The target is Chemosensory protein A 46a, from the melanogaster group.

Target sequence: MSLELHKVLLVLSIAHSALVRAGLECRIESISKVFGDNETLFEFNFRVIGRQRLLNGTLNFHVDLDDDYEMSNEVLALKDGEWESTSVSARFKTCKYMAVIYDKYFAVSFKDSNIPKGTEACPIKKGEYYARNVEVIADNWAHYAKLGLVRSNMLVRKNNVVYGGFDIVLVLSQKIV

Starting binder sequence: MKLKKKLNITYDADNPDPKDIQKFKEAYEEYTGESSDFIDKLKKDEIFFPLMFFAMDYPRNSK

The two are predicted to dock like this:
């Protein structure tokens, strides 16, 4: 390989890595509360605010959210103007979700909140928590993320009964840096 | 691309099923034409995140 071609390939590799490190731009298209089947014990009361489409709201937990509950996430894809299941979902007990998914991928987005983190999120105690001016920071999502619309349906369940959750639509695009 | 099957996975992060991981690996190689070895290097309770994003791109109907 010639020196000039090697330099070009190196520059392209560095540029690709920089884009991946810069991550993705993520805008919140919508968020809605999911009500429980019989009662809603875990309220996710969020709304999108302003031109920057930041998230503002509260989490109102009427009981401790502990490992008696299972958090499940279903991902939906948009096809021909309709949301349909990808047939892929995951489930976590609360402590695992907070330690693995929330801590790694979402906690940075909730920096202006009092949502418990780490060991304080096992369990998440009964109470009202706030989140302000949430911008979804997807910098470390880049290796796996699809650009475009993403829909996630998160449910809190116990014995196959839903007690709350949220349904969120995000728009992922390449950061312009 | 001519994919034969819908990806059907309910991933239990507290008790991961090796068959679900194998389904992901096979679908990844089929769809991308790339090695799935990186999946073997992930902690099993972290596999959901890349699986979720892959599933959004993976075609849902066979040809």
């Amino acid at each position: 390989m010639s020196l000039e071609l090697h330099k070009v390939l190196l520059v392209l590799s560095i540029a690709h890595s920089a884009l991946v490190r810069a991550g993705l731009e993520c805008r919140i298209e919508s968020i809605s509360k999911v009500f429980g089947d019989n009662e809603t014990l875990f309220e996710f009361n969020f709304r999108v605010i302003g031109r920057q489409r930041l998230l503002n709201g509260t989490l109102n937990f009427h009981v401790d959210l502990d490992d008696d509950y299972e958090m499940s996430n279903e991902v939906l894809a948009l096809k021909d103007g309709e949301w349909e299941s990808t047939s892929v979902s995951a489930r976590f007990k609360t402590c695992k979700y907070m330690a693995v998914i929330y801590d790694k991928y979402f906690a940075v987005s909730f920096k202006d909140s009092n949502i418990p983190k780490g060991t304080e999120a096992c369990p998440i105690k009964k109470g009202e928590y706030y989140a302000r001016n949430v911008e979804v920071i997807a910098d470390n999502w880049a290796h796996y993320a699809k650009l475009g619309l993403v829909r996630s349906n998160m449910l809190v369940r116990k014995n196959n009964v839903v007690y709350g959750g949220f349904d969120i639509v995000l728009v992922l695009s390449q950061k312009i840096v | 691309m001519k994919l034969k099957k819908k990806l059907n996975i309910t991933y239990d992060a507290d008790n991961p099923d090796p068959k679900d991981i194998q389904k992901f690996k096979e679908a990844y190689e089929e769809y991308t034409g790339e090695s799935s070895d990186f999946i073997d290097k992930l902690k099993k309770d972290e596999i959901f995140f890349p699986l979720m994003f892959f599933a959004m791109d993976y075609p849902r109907n066979s040809k």

All structures and outcomes described here are computed predictions, plausible but unverified by experiment.

The first design, with isoleucine in place of Asn8 and methionine in place of Phe48, was predicted to bind about as well as the starting binder. Loop residue Ile8 reached target Arg91. In the binder's third helix, Met48 kept target Phe92 but traded Asn73, Ser89 and Ala90 for Lys96, Val100 and Ile101 as the binder shifted. Gains and losses may have cancelled, and the start remained the working design.

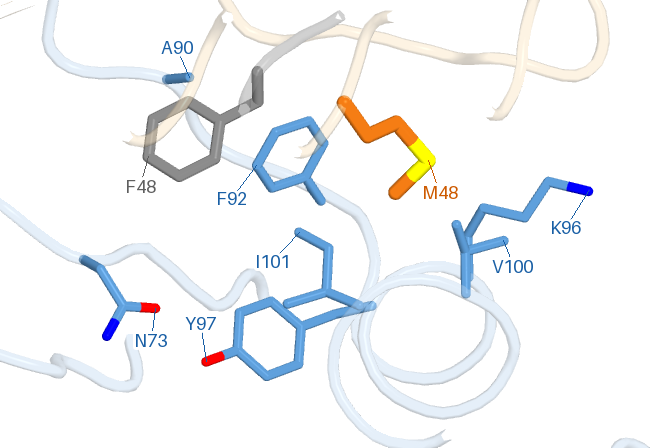
Methionine (orange) in place of Phe48 (gray), with target residues in blue, including Phe92, Lys96 and Ile101. Here and below, any dashes link polar atoms that lie close in one sampled model; only those that persist from model to model count as bonds in the text.

With asparagine in place of Leu42 and isoleucine in place of Asp45, the predicted effect on affinity was severely detrimental. No reliable binding arrangement emerged. Loop residue Leu42 had only grazed target Tyr144, whereas helical Asp45 had formed a salt bridge with target Lys96, which isoleucine cannot do.

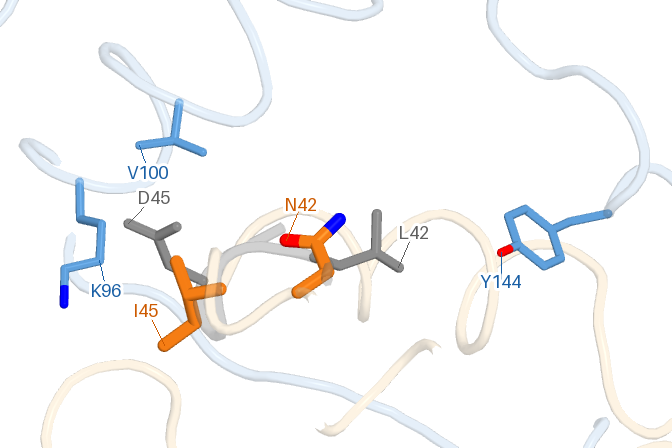
Isoleucine in place of Asp45 and asparagine in place of Leu42, with target Lys96, Val100 and Tyr144.

The modelled outcome of glutamate in place of Asp14 and serine in place of Met56 was a large loss of binding. Loop residue 14 exchanged a hydrogen bond to the target's Lys93 backbone for a salt bridge with its Lys96. Small, polar serine gave up methionine's packing against target Val75 and Val150, perhaps leaving a hydrophobic patch uncovered, and the binder moved.

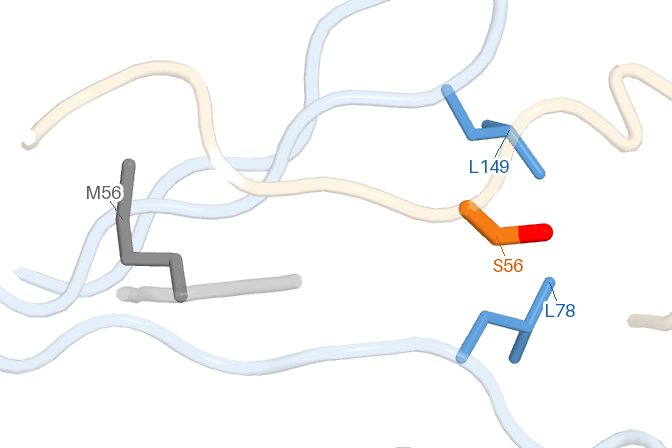
Serine in place of Met56, the old binder overlaid on the new pose, with target Leu78 and Leu149.

A design with glutamine in place of Ala13 and glutamine in place of Glu46 was expected to bind far less strongly than the working design. Gln13 preserved the backbone hydrogen bond to target Arg91. However, neutral Gln46 lost the salt bridge to target Lys104, and binder Asp45 lost its bridge to target Lys96, suggesting poorer charge pairing.

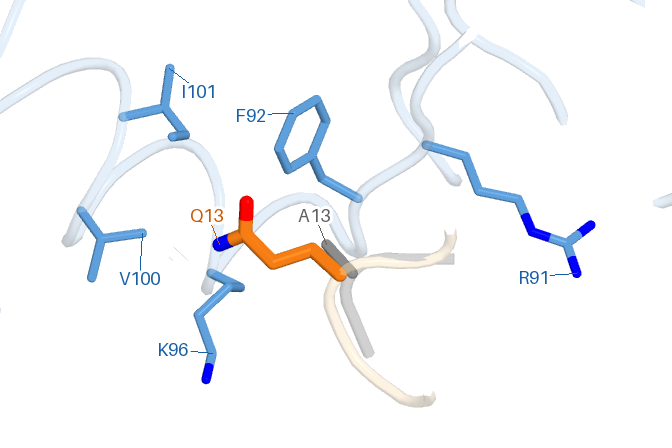
Glutamine in place of Ala13, with target Arg91, Phe92 and Lys96.

Glutamate in place of Asp12 and leucine in place of Phe53 made a weaker predicted binder. On the binder's strand, Glu12 still paired with target Arg91 but approached target Glu70, a possible source of repulsion. In the third helix, the smaller Leu53 retained target Trp141 and Ala145 but lost Tyr144 and Leu172. Either change could have been responsible.

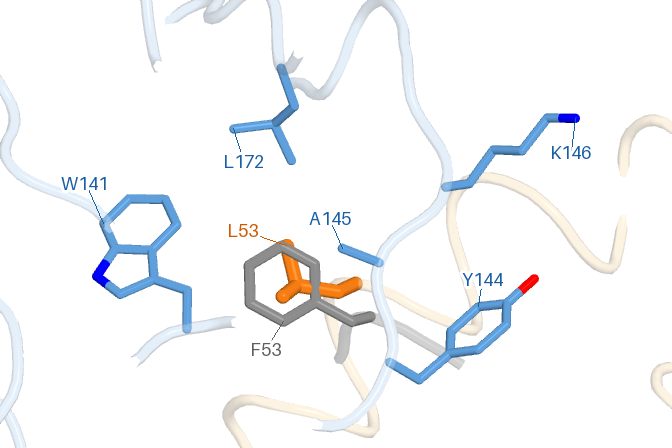
Leucine in place of Phe53, with target Trp141, Tyr144, Ala145 and Leu172.

For arginine in place of Ile9 and glutamate in place of Asp45, the computed effect on affinity was strongly detrimental. The complex could not be modelled with confidence. Ile9 had made backbone hydrogen bonds to target Ser87 and Ser89, which arginine could also make, and glutamate preserved the charge that had faced target Lys96. The old contacts therefore offered no clear explanation.

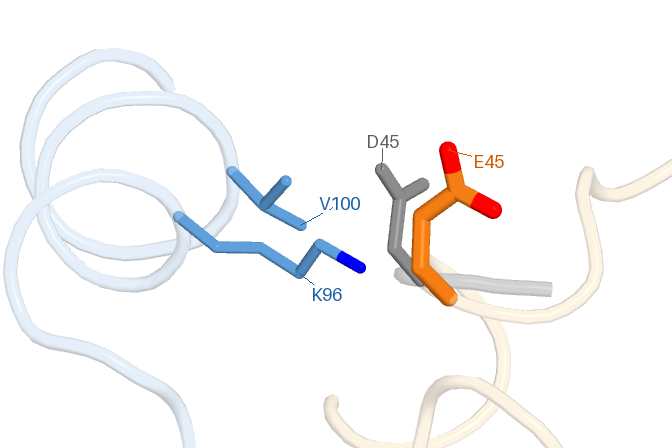
Glutamate in place of Asp45, with target Lys96 and Val100.

The predicted result of leucine in place of Thr10 and asparagine in place of Glu46 was a loss of binding. Leu10 added packing from the strand against target Ser89, but short, neutral Asn46 scarcely reached target Lys104. The missing salt bridge may have outweighed the new contact.

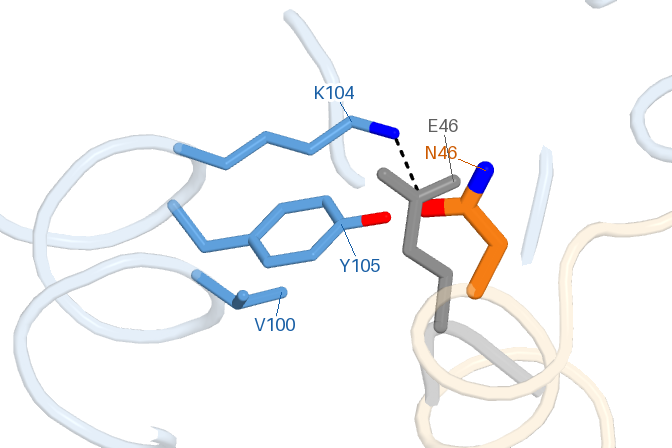
Asparagine in place of Glu46, with target Val100, Lys104 and Tyr105.

With leucine in place of Met52 and histidine in place of Pro59, the binder was predicted to bind more strongly, and it became the working design. Met52 had touched target Val75, while branched Leu52 also covered Val88, Ser89 and Ala90. Where proline had made no lasting contact, His59 met target Ala77 and Thr86 and hydrogen-bonded to Glu84. Both plausibly seated the third helix better against the target's strands, although binder Glu46 lost its salt bridge.

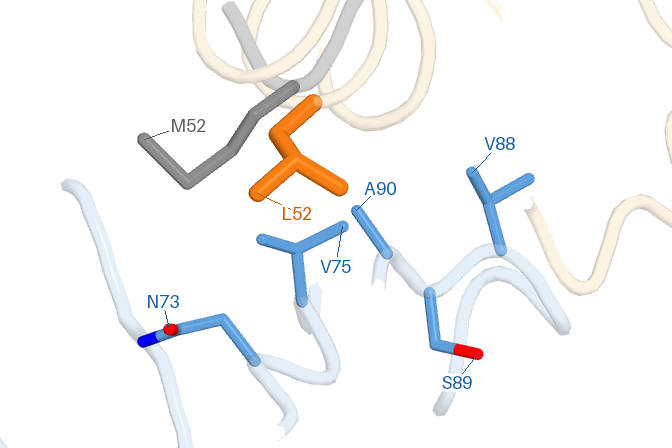
Leucine in place of Met52, with target Val75, Val88, Ser89 and Ala90.

As a variant of this new working design, methionine in place of Phe48 with proline in place of Asp57 was a far weaker predicted binder. Met48 lost target Asn73 and Ala90, the binder shifted, and its Leu52 left target Val75 and Ser89. Pro57 still touched target Lys146, but proline lacks a backbone hydrogen-bond donor and may have distorted the helix.

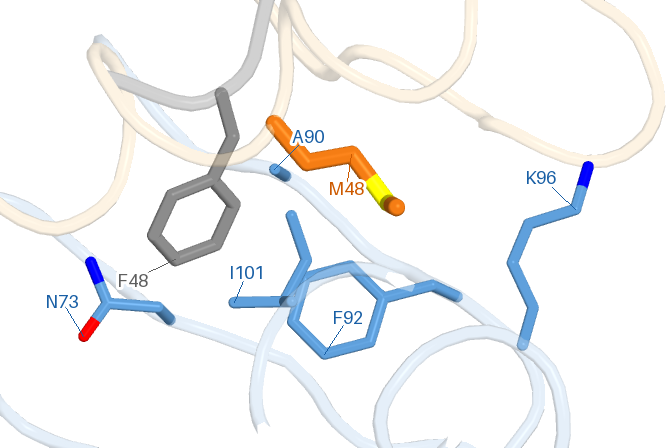
Methionine in place of Phe48, with target Asn73, Ala90, Phe92 and Ile101.

The expected effect of threonine in place of Pro50 and leucine in place of Phe53 was beneficial to affinity, and both were kept. Position 50 moved from target Tyr144 to His143, while binder Asp45 gained bonds to target Lys104 and Tyr105. Leu53 lost target Trp141, Val150 and Leu172. Since that leucine had earlier accompanied a loss, replacing the helical proline may have helped, though neither change was tested alone.

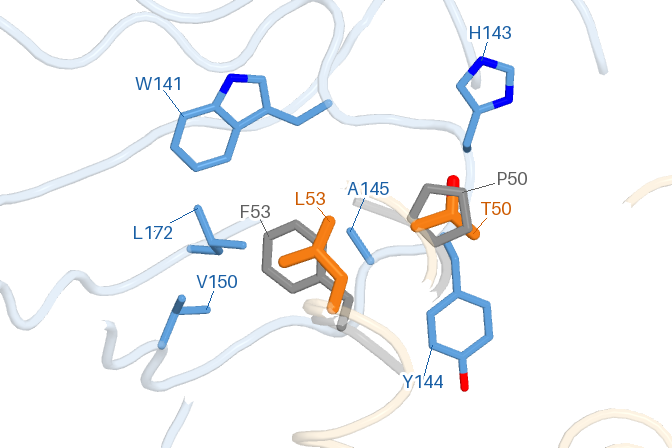
Leucine in place of Phe53 and threonine in place of Pro50, with target His143, Tyr144 and Ala145.

The outcome of phenylalanine in place of Tyr11 and methionine in place of Leu53 was an improvement in modelled binding, and both were carried forward. Strand residue 11 kept its backbone bonds to target Ser89 and Arg91. Long, flexible Met53 regained target Trp141, Val150 and Leu172, suggesting a better fit to this hydrophobic patch, although removing the tyrosine hydroxyl could also have mattered.

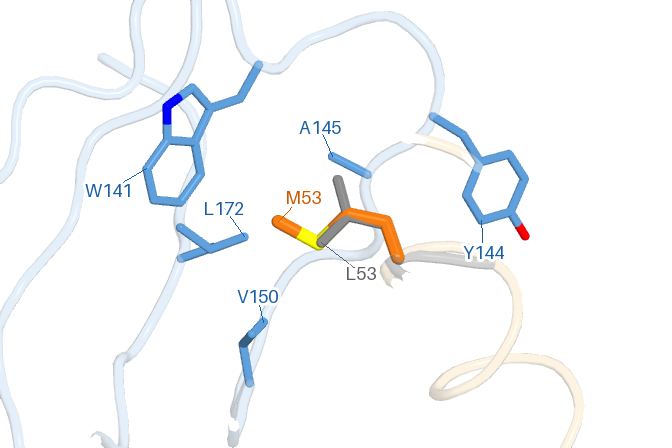
Methionine in place of Leu53, with target Trp141, Tyr144, Val150 and Leu172.

A design with methionine in place of Phe48 and phenylalanine in place of Leu52 was computed to bind much less strongly than the working design. Met48 lost target Asn73, Arg91 and Tyr97, while Phe52 reached only the target residues leucine already had. Reduced packing at one site and crowding at the other were both possible causes.

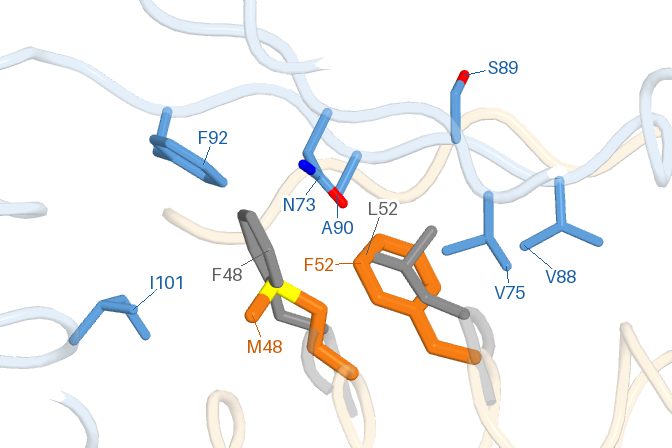
Phenylalanine in place of Leu52 and methionine in place of Phe48, with target Asn73, Val75, Ala90 and Phe92.

Tyrosine in place of Phe49 and tryptophan in place of Phe54 gave a far weaker binder in the prediction. Tyr49 stayed against target Tyr105 and Trp141, but Trp54 lost target Tyr144, as did binder Tyr28. Binder Met53 also left target Trp141 and Leu172, so the larger, more polar rings may have disturbed packing around the third helix.

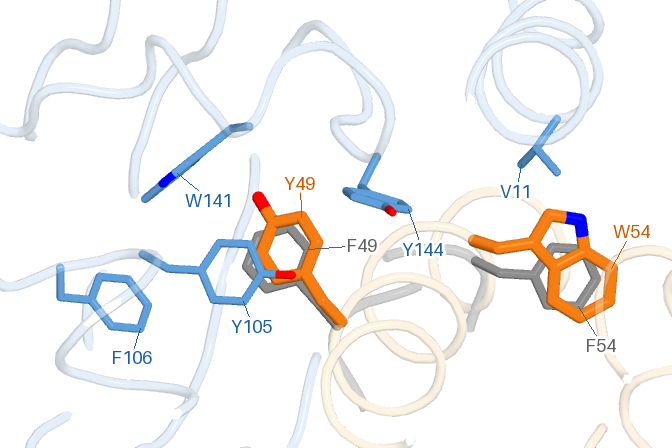
Tyrosine in place of Phe49 and tryptophan in place of Phe54, with target Tyr105, Trp141 and Tyr144.

With tyrosine in place of Asp14 and asparagine in place of Tyr28, the predicted effect on affinity was very detrimental. The binder's placement became uncertain. Asp14 had hydrogen-bonded to the target's Lys93 backbone, and Tyr28, in the first helix, had rested against target Tyr144. A bulky ring and a small amide were probably poor substitutes in those roles.

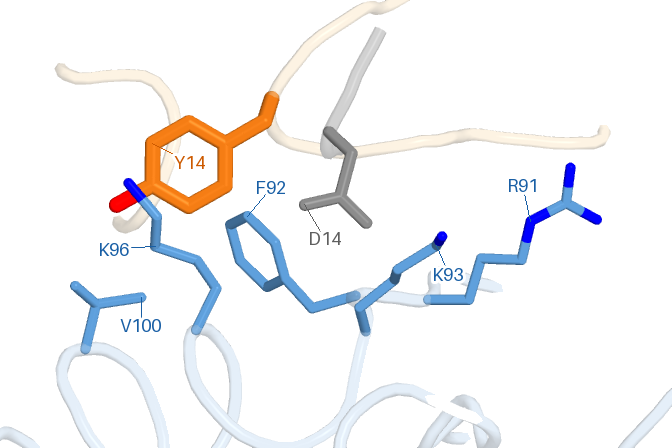
Tyrosine in place of Asp14, overlaid on the earlier design's pose, with target Phe92, Lys93 and Lys96.

The computed outcome of valine in place of Leu7 and glutamate in place of Asp12 was a steep loss of binding, with no dependable structure for the complex. Loop residue Leu7 had lain against target Val88, and Asp12 had paired with target Arg91. Both changes conserved chemistry, so side-chain length or shape may have mattered.

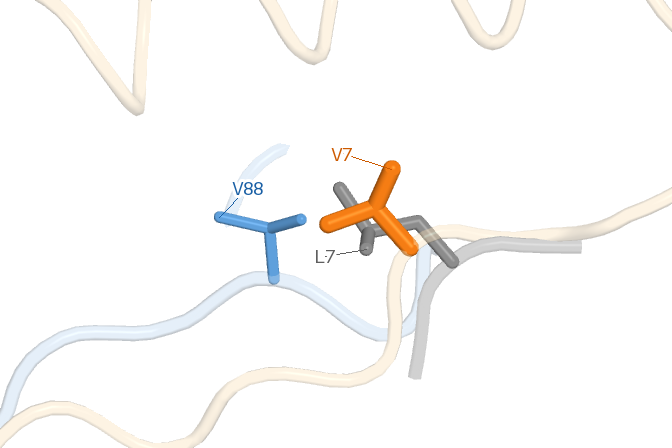
Valine in place of Leu7, with target Val88.

With tyrosine in place of Phe11 and proline in place of Glu46, the design was expected to bind far less strongly than the working design. No trustworthy arrangement was found. Earlier designs had accommodated Tyr11 against target Ala90, making proline the likelier cause. It could have strained the helix, and it could not keep the salt bridge that Glu46 had by then regained with target Lys104.

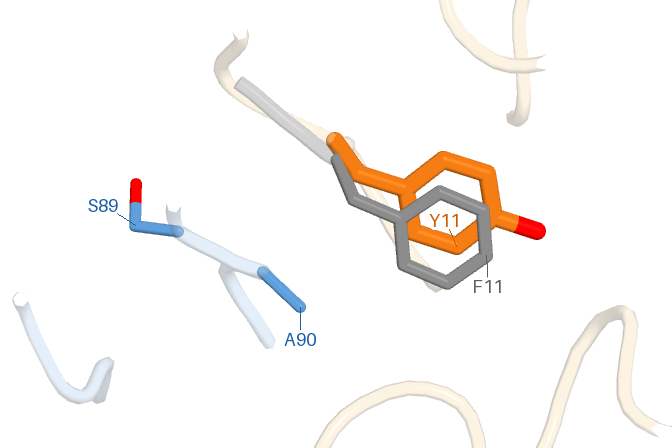
Tyrosine in place of Phe11, with target Ser89 and Ala90.

The best design overall carried Phe11, Thr50, Leu52, Met53 and His59. It was predicted to bind far better than the start, through a confidently modelled interface.

Final binder sequence: MKLKKKLNITFDADNPDPKDIQKFKEAYEEYTGESSDFIDKLKKDEIFFTLLMFAMDYHRNSK

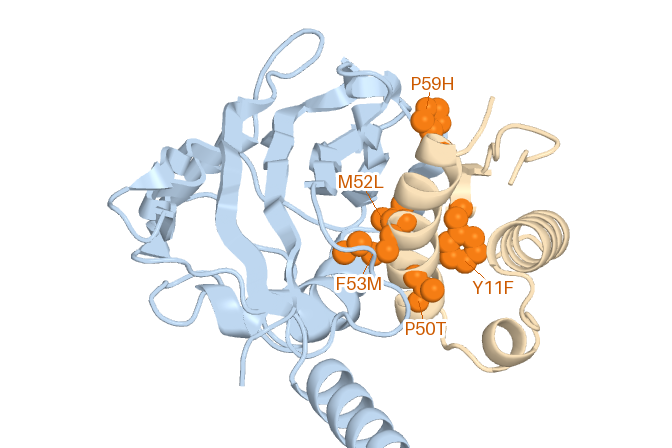
The final complex, with the target pale blue, the binder pale orange and side chains that differ from the start as orange spheres.

The predictions favored a binder whose residues 9, 11 and 13 paired through their backbone with target Ser87, Ser89 and Arg91, while its third helix supplied a hydrophobic face. That face had aromatic Phe48 against target Phe92, aromatic Phe49 and Phe54 against target Trp141 and Tyr144, branched Leu52 against target Val75 and Val88, and flexible Met53 and Met56 around target Val150. Among polar residues, they favored aspartate at 12 and 14 for target Arg91 and Lys93, and acidic Asp45, Glu46 and Asp57 facing target lysines. Histidine at 59, beside target Glu84, and threonine at 50 each arrived as part of a favorable pair.

The predictions disfavored designs that put proline into the third helix, removed its acidic groups, enlarged positions 49, 52 and 54, or made position 56 small and polar. Neither methionine at 48 nor glutamate at 12 appeared in any improved design. Because all changes came in pairs, each preference at a single position remained an inference.